# Reshaping a minibinder against the minor tail protein gp31

The target is a minor tail protein gp31 C-terminal domain-containing protein from Brucella anthropi: MADDPKMDGYIPLQQVIDTDQDESSRRIRDMPYGKRKEEIQFSTLVLTFDETGTGFESPALVVVLTNTGYAEVNIYGHTLEGQFVLKSAIPSVLQPGETASVSVAFKPTTIGPRTGSLYIDTGDAAGDELVQLIGLAVAGDLGIPATDSIQAILKMTQSDYNALTVKDAQTLYIIVG

The starting design is a 64-residue minibinder: GNEYDVKVYYSTKDGKQYLAIRLTVKNPQGKISTYRFPVELVKEIQTIRLVHEGFEVEITARKR

Computed backbone of the complex, before any changes:
Amino acid sequence: MADDPKMDGYIPLQQVIDTDQDESSRRIRDMPYGKRKEEIQFSTLVLTFDETGTGFESPALVVVLTNTGYAEVNIYGHTLEGQFVLKSAIPSVLQPGETASVSVAFKPTTIGPRTGSLYIDTGDAAGDELVQLIGLAVAGDLGIPATDSIQAILKMTQSDYNALTVKDAQTLYIIVG
Amino acid sequence: GNEYDVKVYYSTKDGKQYLAIRLTVKNPQGKISTYRFPVELVKEIQTIRLVHEGFEVEITARKR
Repeated sequence: MADDPKMDGYIPLQQVIDTDQDESSRRIRDMPYGKRKEEIQFSTLVLTFDETGTGFESPALVVVLTNTGYAEVNIYGHTLEGQFVLKSAIPSVLQPGETASVSVAFKPTTIGPRTGSLYIDTGDAAGDELVQLIGLAVAGDLGIPATDSIQAILKMTQSDYNALTVKDAQTLYIIVG
Repeated sequence: GNEYDVKVYYSTKDGKQYLAIRLTVKNPQGKISTYRFPVELVKEIQTIRLVHEGFEVEITARKR
């Protein structure tokens, strides 16, 4: 009977000398007694980025890929969609038990909620292959409405601030030192 | 008097690292205003102090 191809990931029917310690290897062709032959699991299926100004790039966030199968898994490529950038390499192969960290940053060019995706082409391997990417883009700088309690924003050193004879009630002072 | 809220986010632009600061001010009449401004992080550990009227907050950020 033809089944889902991914269900054929087990070593065919265990025997008494099977590495999984069970002597009844032929009784369970598609049952999960052991690991799938090829399987990749992601540490998360979504990366949610901090709000980021247009023209700026967020810190990178990481998804960890793990080969949870018993055979090597080839990675044939990837597709990254949306206003996001890849900040790490993606390996071409993961050995059983091996991990890889894939880093993505949010780099918006338009204001508003932004979504994207990272697709990892793992071929016929079971498990995960897609990470959703979510961010909120804001203006890199904001204007000041004329009727606000803050009418000016001034950056200065502590020395310059101390030298001011009058501190203005409508100015936000940013002291960098 | 006014009520203040400060949130900060790391970001980069043209190879330089910034702390993007979001300041929210609620005046005594209940009007809420939001100000966003980036401050470049030049030192490994950068101190930024925001001062307005009687409000002061000091932010210490480590470069990433």

The site centers on a target strand that offers backbone hydrogen bonds and the hydrophobic side chains of Leu172, Ile174 and Ile175. Two target loops add further surface, one carrying Glu51 and Phe56, the other running from Pro145 to Ile150.

All structures and outcomes here are computed, not measured. Each candidate is built on and compared with the best design so far, called the reference.

## Phe37 to Ile

All told, the Ile37 variant is predicted to bind about as well as the starting design. Isoleucine keeps the ring's contacts with target Ile153 and Ile174 but misses Leu172, suggesting that a smaller hydrophobic residue suffices. The reference stays.

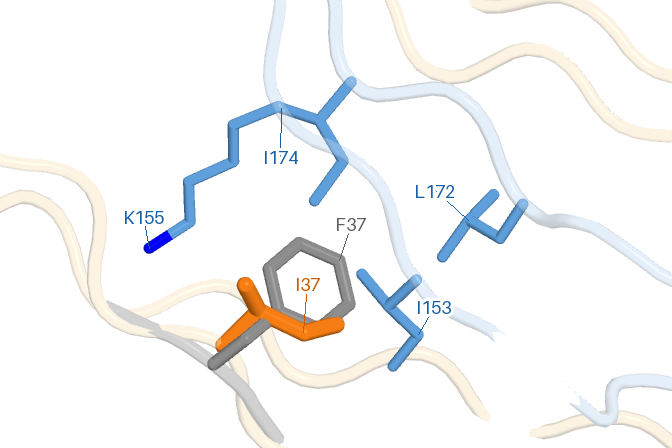
Phe37 to Ile, with the old side chain gray, the new one orange, and target Ile153, Leu172 and Ile174 blue. The close-ups each come from a single predicted structure, whose polar contacts are dashed; only those that persist from model to model count as bonds in the text.

## Arg36 to Ser and Arg49 to Tyr

If both substitutions are applied, predicted binding goes down, so neither is kept. In the reference, Arg36 forms a salt bridge with target Glu51 and Arg49 hydrogen-bonds to target Gln158. The candidate cannot be placed reliably, leaving the cause open.

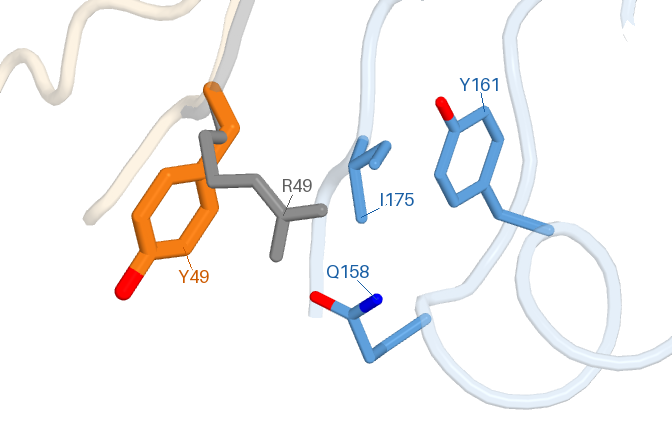
Arg49 to Tyr beside target Gln158, Tyr161 and Ile175.

## Tyr10 to Phe and Arg49 to Glu

Per the model, binding after this pair hardly moves, and the reference stands. Phe10 still rests on target Pro59. Glu49 loses the hydrogen bond to target Gln158 but preserves backbone pairing with Ile175, which may be the more important contact.

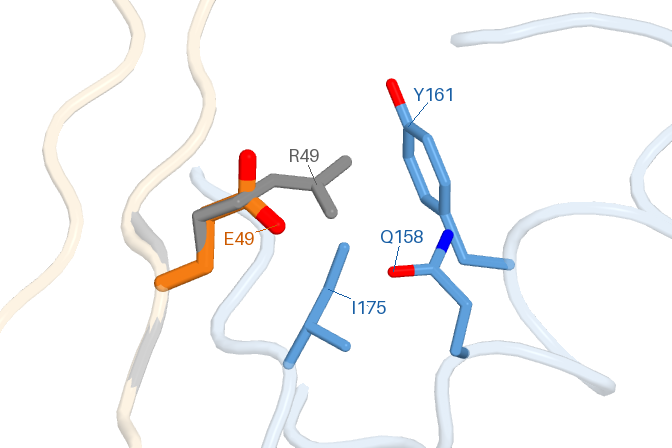
Arg49 to Glu beside target Gln158, Tyr161 and Ile175.

## Tyr18 to His and Arg36 to Pro

In this variant, modelled binding is weaker than in the reference, which is retained. No dependable pose emerges. Proline cannot reproduce the salt bridge to target Glu51 and tends to disrupt strands, but replacing Tyr18, which lies against target Phe56, could also contribute.

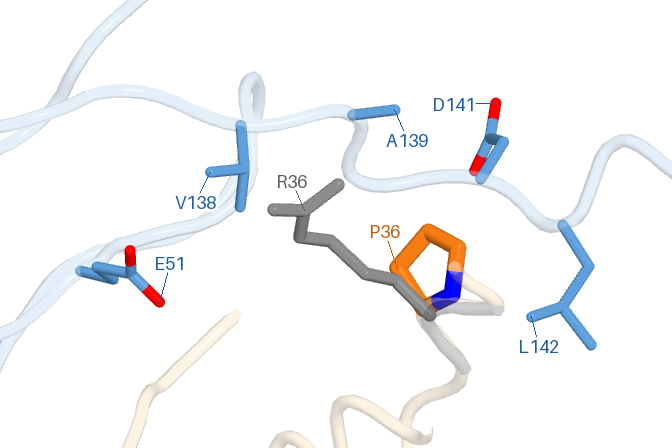
Arg36 to Pro near target Glu51 and Val138.

## Lys43 to Ser and Gln46 to Trp

With these substitutions, affinity is expected to stay put. Ser43 gives up lysine's contact with target Gly177, while Trp46 lies against target Val176 and Gly177 without glutamine's hydrogen bond. The changes may cancel or simply matter little, and neither is kept.

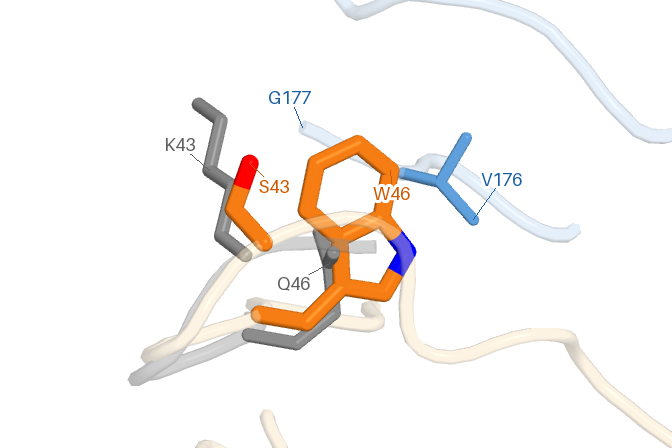
Gln46 to Trp and Lys43 to Ser near target Val176 and Gly177.

## Tyr35 to Ile

All told, the Ile35 variant is predicted to bind more strongly, and it becomes the reference. Tyrosine touches target Ile144, Asp148 and Ile150 and hydrogen-bonds to Asp148, whereas isoleucine sits against Pro145 and Ile150. Elsewhere, the binder's Asn2, Ser33 and Phe37 gain contacts with target Ser149, Thr147 and Leu142, respectively. A compact, branched side chain may let this loop settle closer, outweighing the lost hydrogen bond.

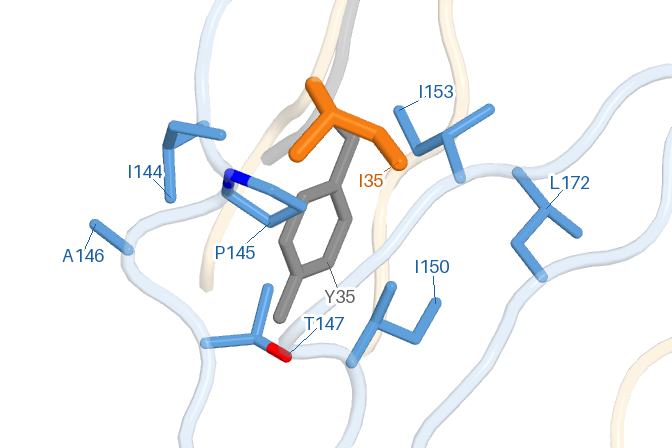
Tyr35 to Ile among target Ile144, Pro145, Thr147 and Ile150.

## Ser11 to Ala and Gly54 to Asp

If this pair is applied, computed binding goes up, and both carry forward. Like serine, Ala11 contacts target Phe56, and its methyl group may suit the ring better. Asp54 only grazes target Ser149, where glycine had no stable contact. The binder's Tyr4 also gains a hydrogen bond to Ser149, and its Val25 reaches target Thr147. Neither substitution can be credited alone.

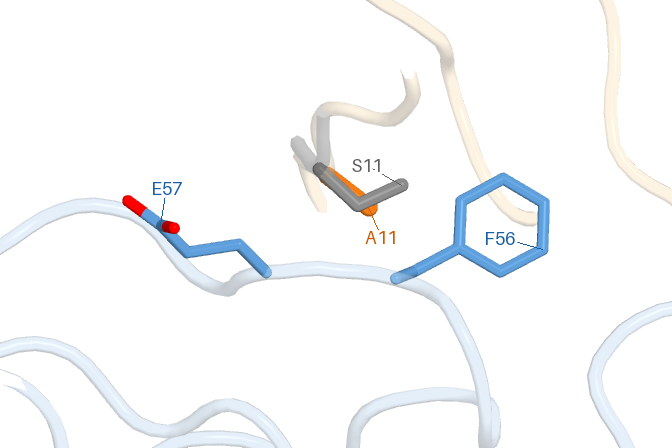
Ser11 to Ala beside target Phe56 and Glu57.

## Val51 to Phe and Glu53 to Asp

Per the model, binding after these substitutions stays roughly level, so the reference holds. Phe51 keeps valine's backbone bond to target Tyr173 and adds packing against it, while Asp53 still meets target Ala169. Hydrogen bonds lost at target Ser149 may offset any gain.

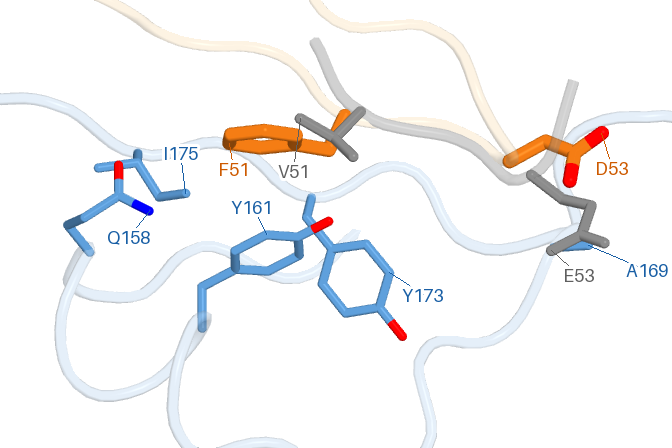
Val51 to Phe and Glu53 to Asp with target Tyr161, Ala169, Tyr173 and Ile175.

## Tyr10 to Gln and Arg49 to Tyr

In this variant, predicted binding is about as strong as in the reference, which stays. Gln10 merely brushes target Pro59, and Tyr49 keeps the backbone pairing with target Ile175 while losing the bond to Gln158. Tolerance of Tyr49 here suggests that Arg36 to Ser drove the earlier decline, although the reference has since changed.

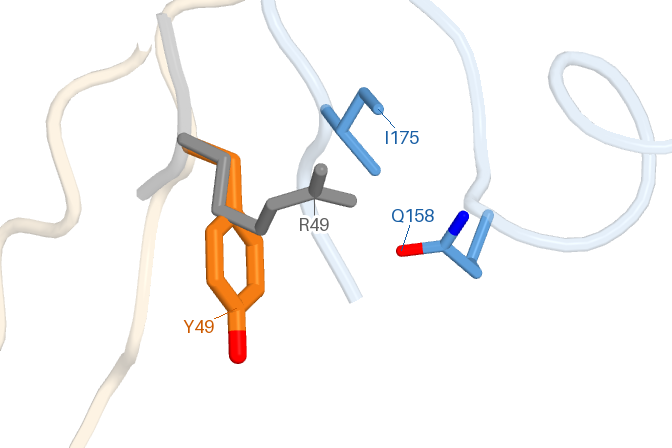
Arg49 to Tyr beside target Gln158 and Ile175.

## Phe37 to Ile on the current reference

With Ile37 in this background, affinity is again expected to stay put, and the substitution is not kept. The side chain trades target Leu172 for Ile153 and retains Ile174. The binder's Leu50 switches from Ile174 to Leu172, perhaps compensating.

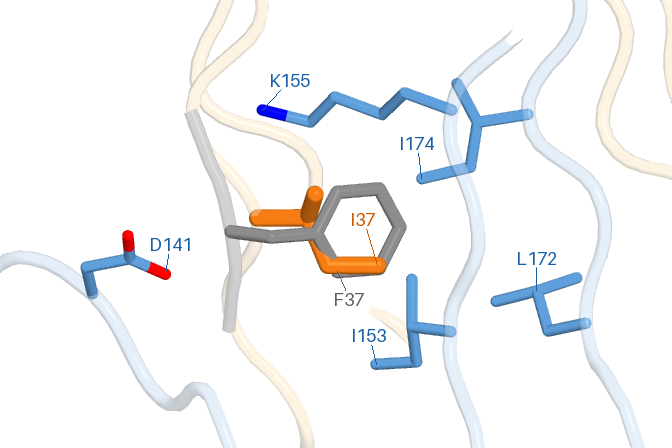
Phe37 to Ile among target Ile153, Leu172 and Ile174.

## Ile35 to Phe and Glu53 to His

All told, this candidate is predicted to bind far more weakly and is dropped. His53 retains the contact with target Ala169. Phe35 touches target Pro145 and Ile150, but both it and binder Val25 lose Thr147. An aromatic ring may crowd the loop, consistent with the tyrosine result, though histidine could share the blame.

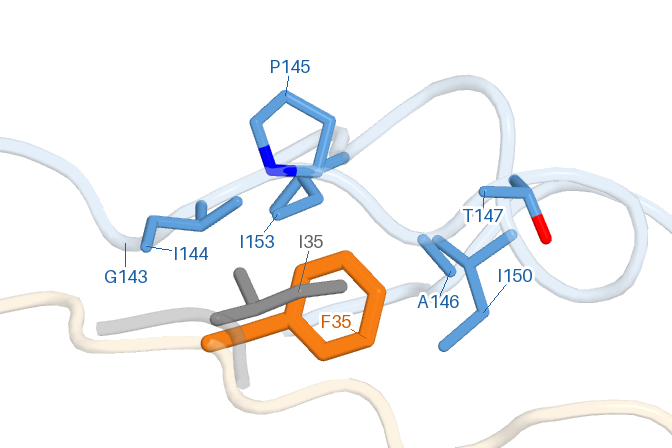
Ile35 to Phe among target Pro145, Thr147 and Ile150.

## Arg22 to Ile and Leu50 to Phe

If these substitutions are applied, modelled binding falls sharply, so the reference remains. Ile22 touches target Glu51 without arginine's salt bridge. Binder Phe50 reaches target Leu172 as well as Ile174, yet hydrogen bonds to target Ser149 and Gly177 disappear. The larger ring may shift the interface, but its effect cannot be separated from that of Ile22.

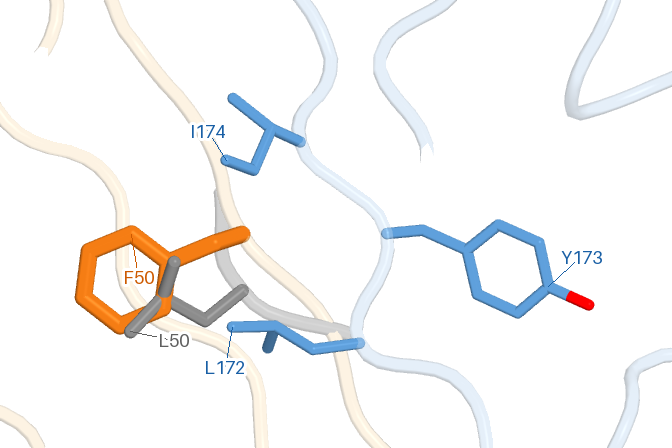
Leu50 to Phe beside target Leu172, Tyr173 and Ile174.

## Ile35 to Glu and Arg49 to Leu

Per the model, binding after this pair moves steeply downward, and the candidate is discarded without a trustworthy pose. Binder position 49 has tolerated other changes, so suspicion falls on Glu35, which puts a charge where isoleucine meets target Thr147 and hydrophobic Ile150.

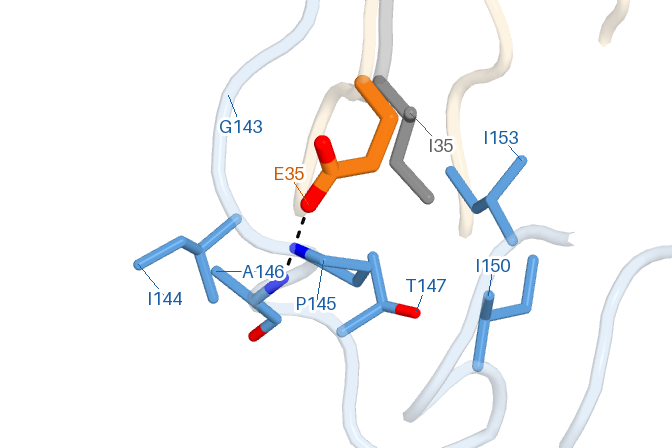
Ile35 to Glu among target Pro145, Thr147 and Ile150.

## Val25 to Ile and Pro38 to Ala

In this variant, computed binding is weaker than in the reference, and neither substitution survives. Ile25 contacts target Ile150 instead of Thr147, and hydrogen bonds to target Ser149 vanish. Ala38 still touches target Phe56. Extra bulk by the loop or the loss of proline's rigidity could be responsible.

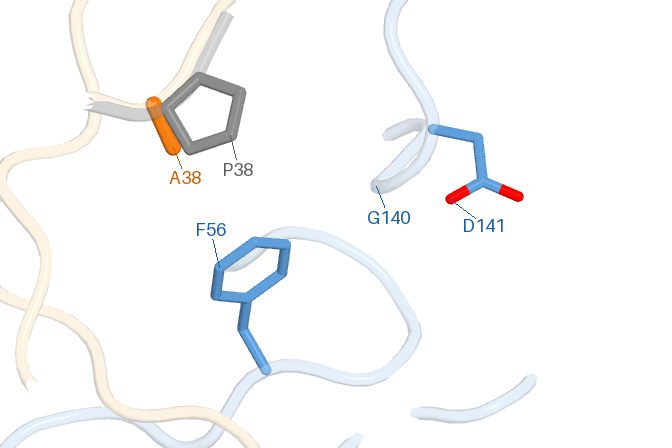
Pro38 to Ala near target Phe56, Gly140 and Asp141.

## Tyr9 to Met and Ile48 to Val

With this pair, affinity is expected to decrease, so the reference stands. Met9 keeps target Asp50 but exchanges Glu51 for Pro59. Binder position 48 scarcely reaches the target with either residue. The missing tyrosine ring is a plausible cause, although valine could alter the binder's own packing.

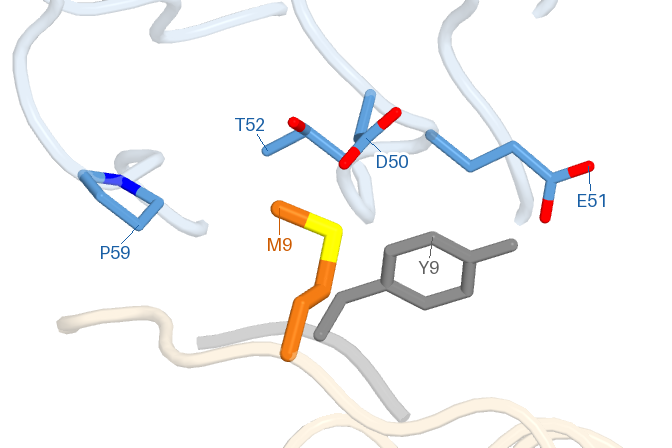
Tyr9 to Met near target Asp50, Glu51 and Pro59.

## Arg22 to Ala and Val51 to Leu

All told, this candidate is predicted to bind more strongly, and it becomes the reference. Ala22 gives up the salt bridge to target Glu51. Binder Leu51 keeps its contact with target Tyr161 and its backbone bond to Tyr173 but loses Ile175. These losses do not explain the improvement, though new packing elsewhere on target Pro145, Val176 and Gly177 might. The Arg22 salt bridge appears dispensable, so its loss alone is unlikely to explain the decline with Ile22 and Phe50.

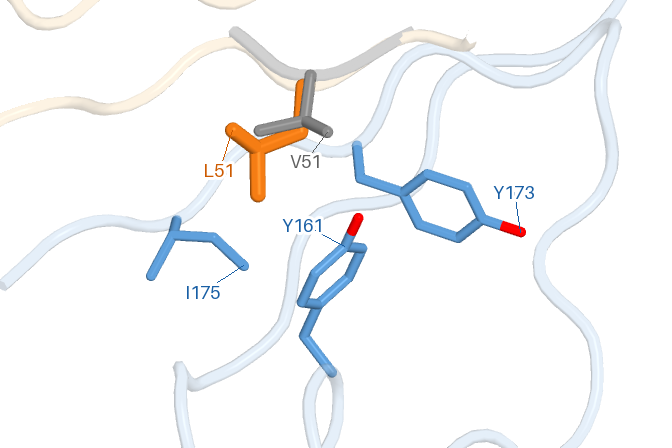
Val51 to Leu beside target Tyr161, Tyr173 and Ile175.

## What this target wants

The best design combines Ser11 to Ala, Arg22 to Ala, Tyr35 to Ile, Val51 to Leu and Gly54 to Asp, and is predicted to bind far better than the start: GNEYDVKVYYATKDGKQYLAIALTVKNPQGKISTIRFPVELVKEIQTIRLLHEDFEVEITARKR

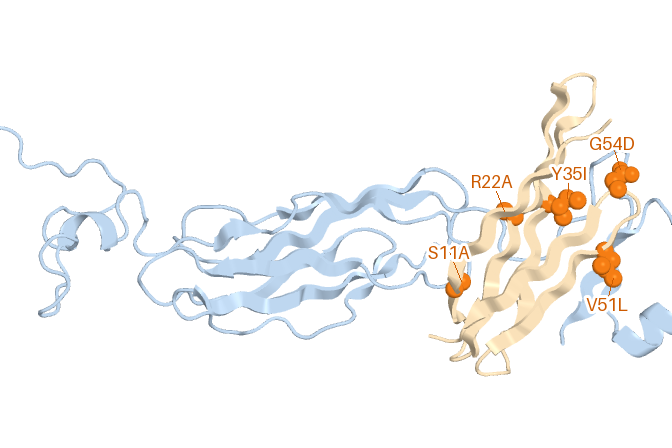
The final complex, with the target pale blue, the binder pale orange and the substituted side chains as orange spheres.

The predictions favor a binder whose positions 47, 49 and 51 pair through the backbone with target Gly177, Ile175 and Tyr173, while Thr12 pairs with target Glu57. The clearest side-chain preference is for compact, hydrophobic isoleucine at binder position 35. Position 37 accepts phenylalanine or isoleucine, and positions 10 and 49 tolerate varied chemistry. Ala11 with Asp54, and Ala22 with Leu51, are supported only as pairs.

The predictions also favor keeping the binder's Arg36 for its salt bridge and, more tentatively, its Tyr9, Val25, Pro38 and Leu50, all tested only in paired changes. Above all, they argue against an aromatic ring or a negative charge at position 35, facing the target loop around Ile150.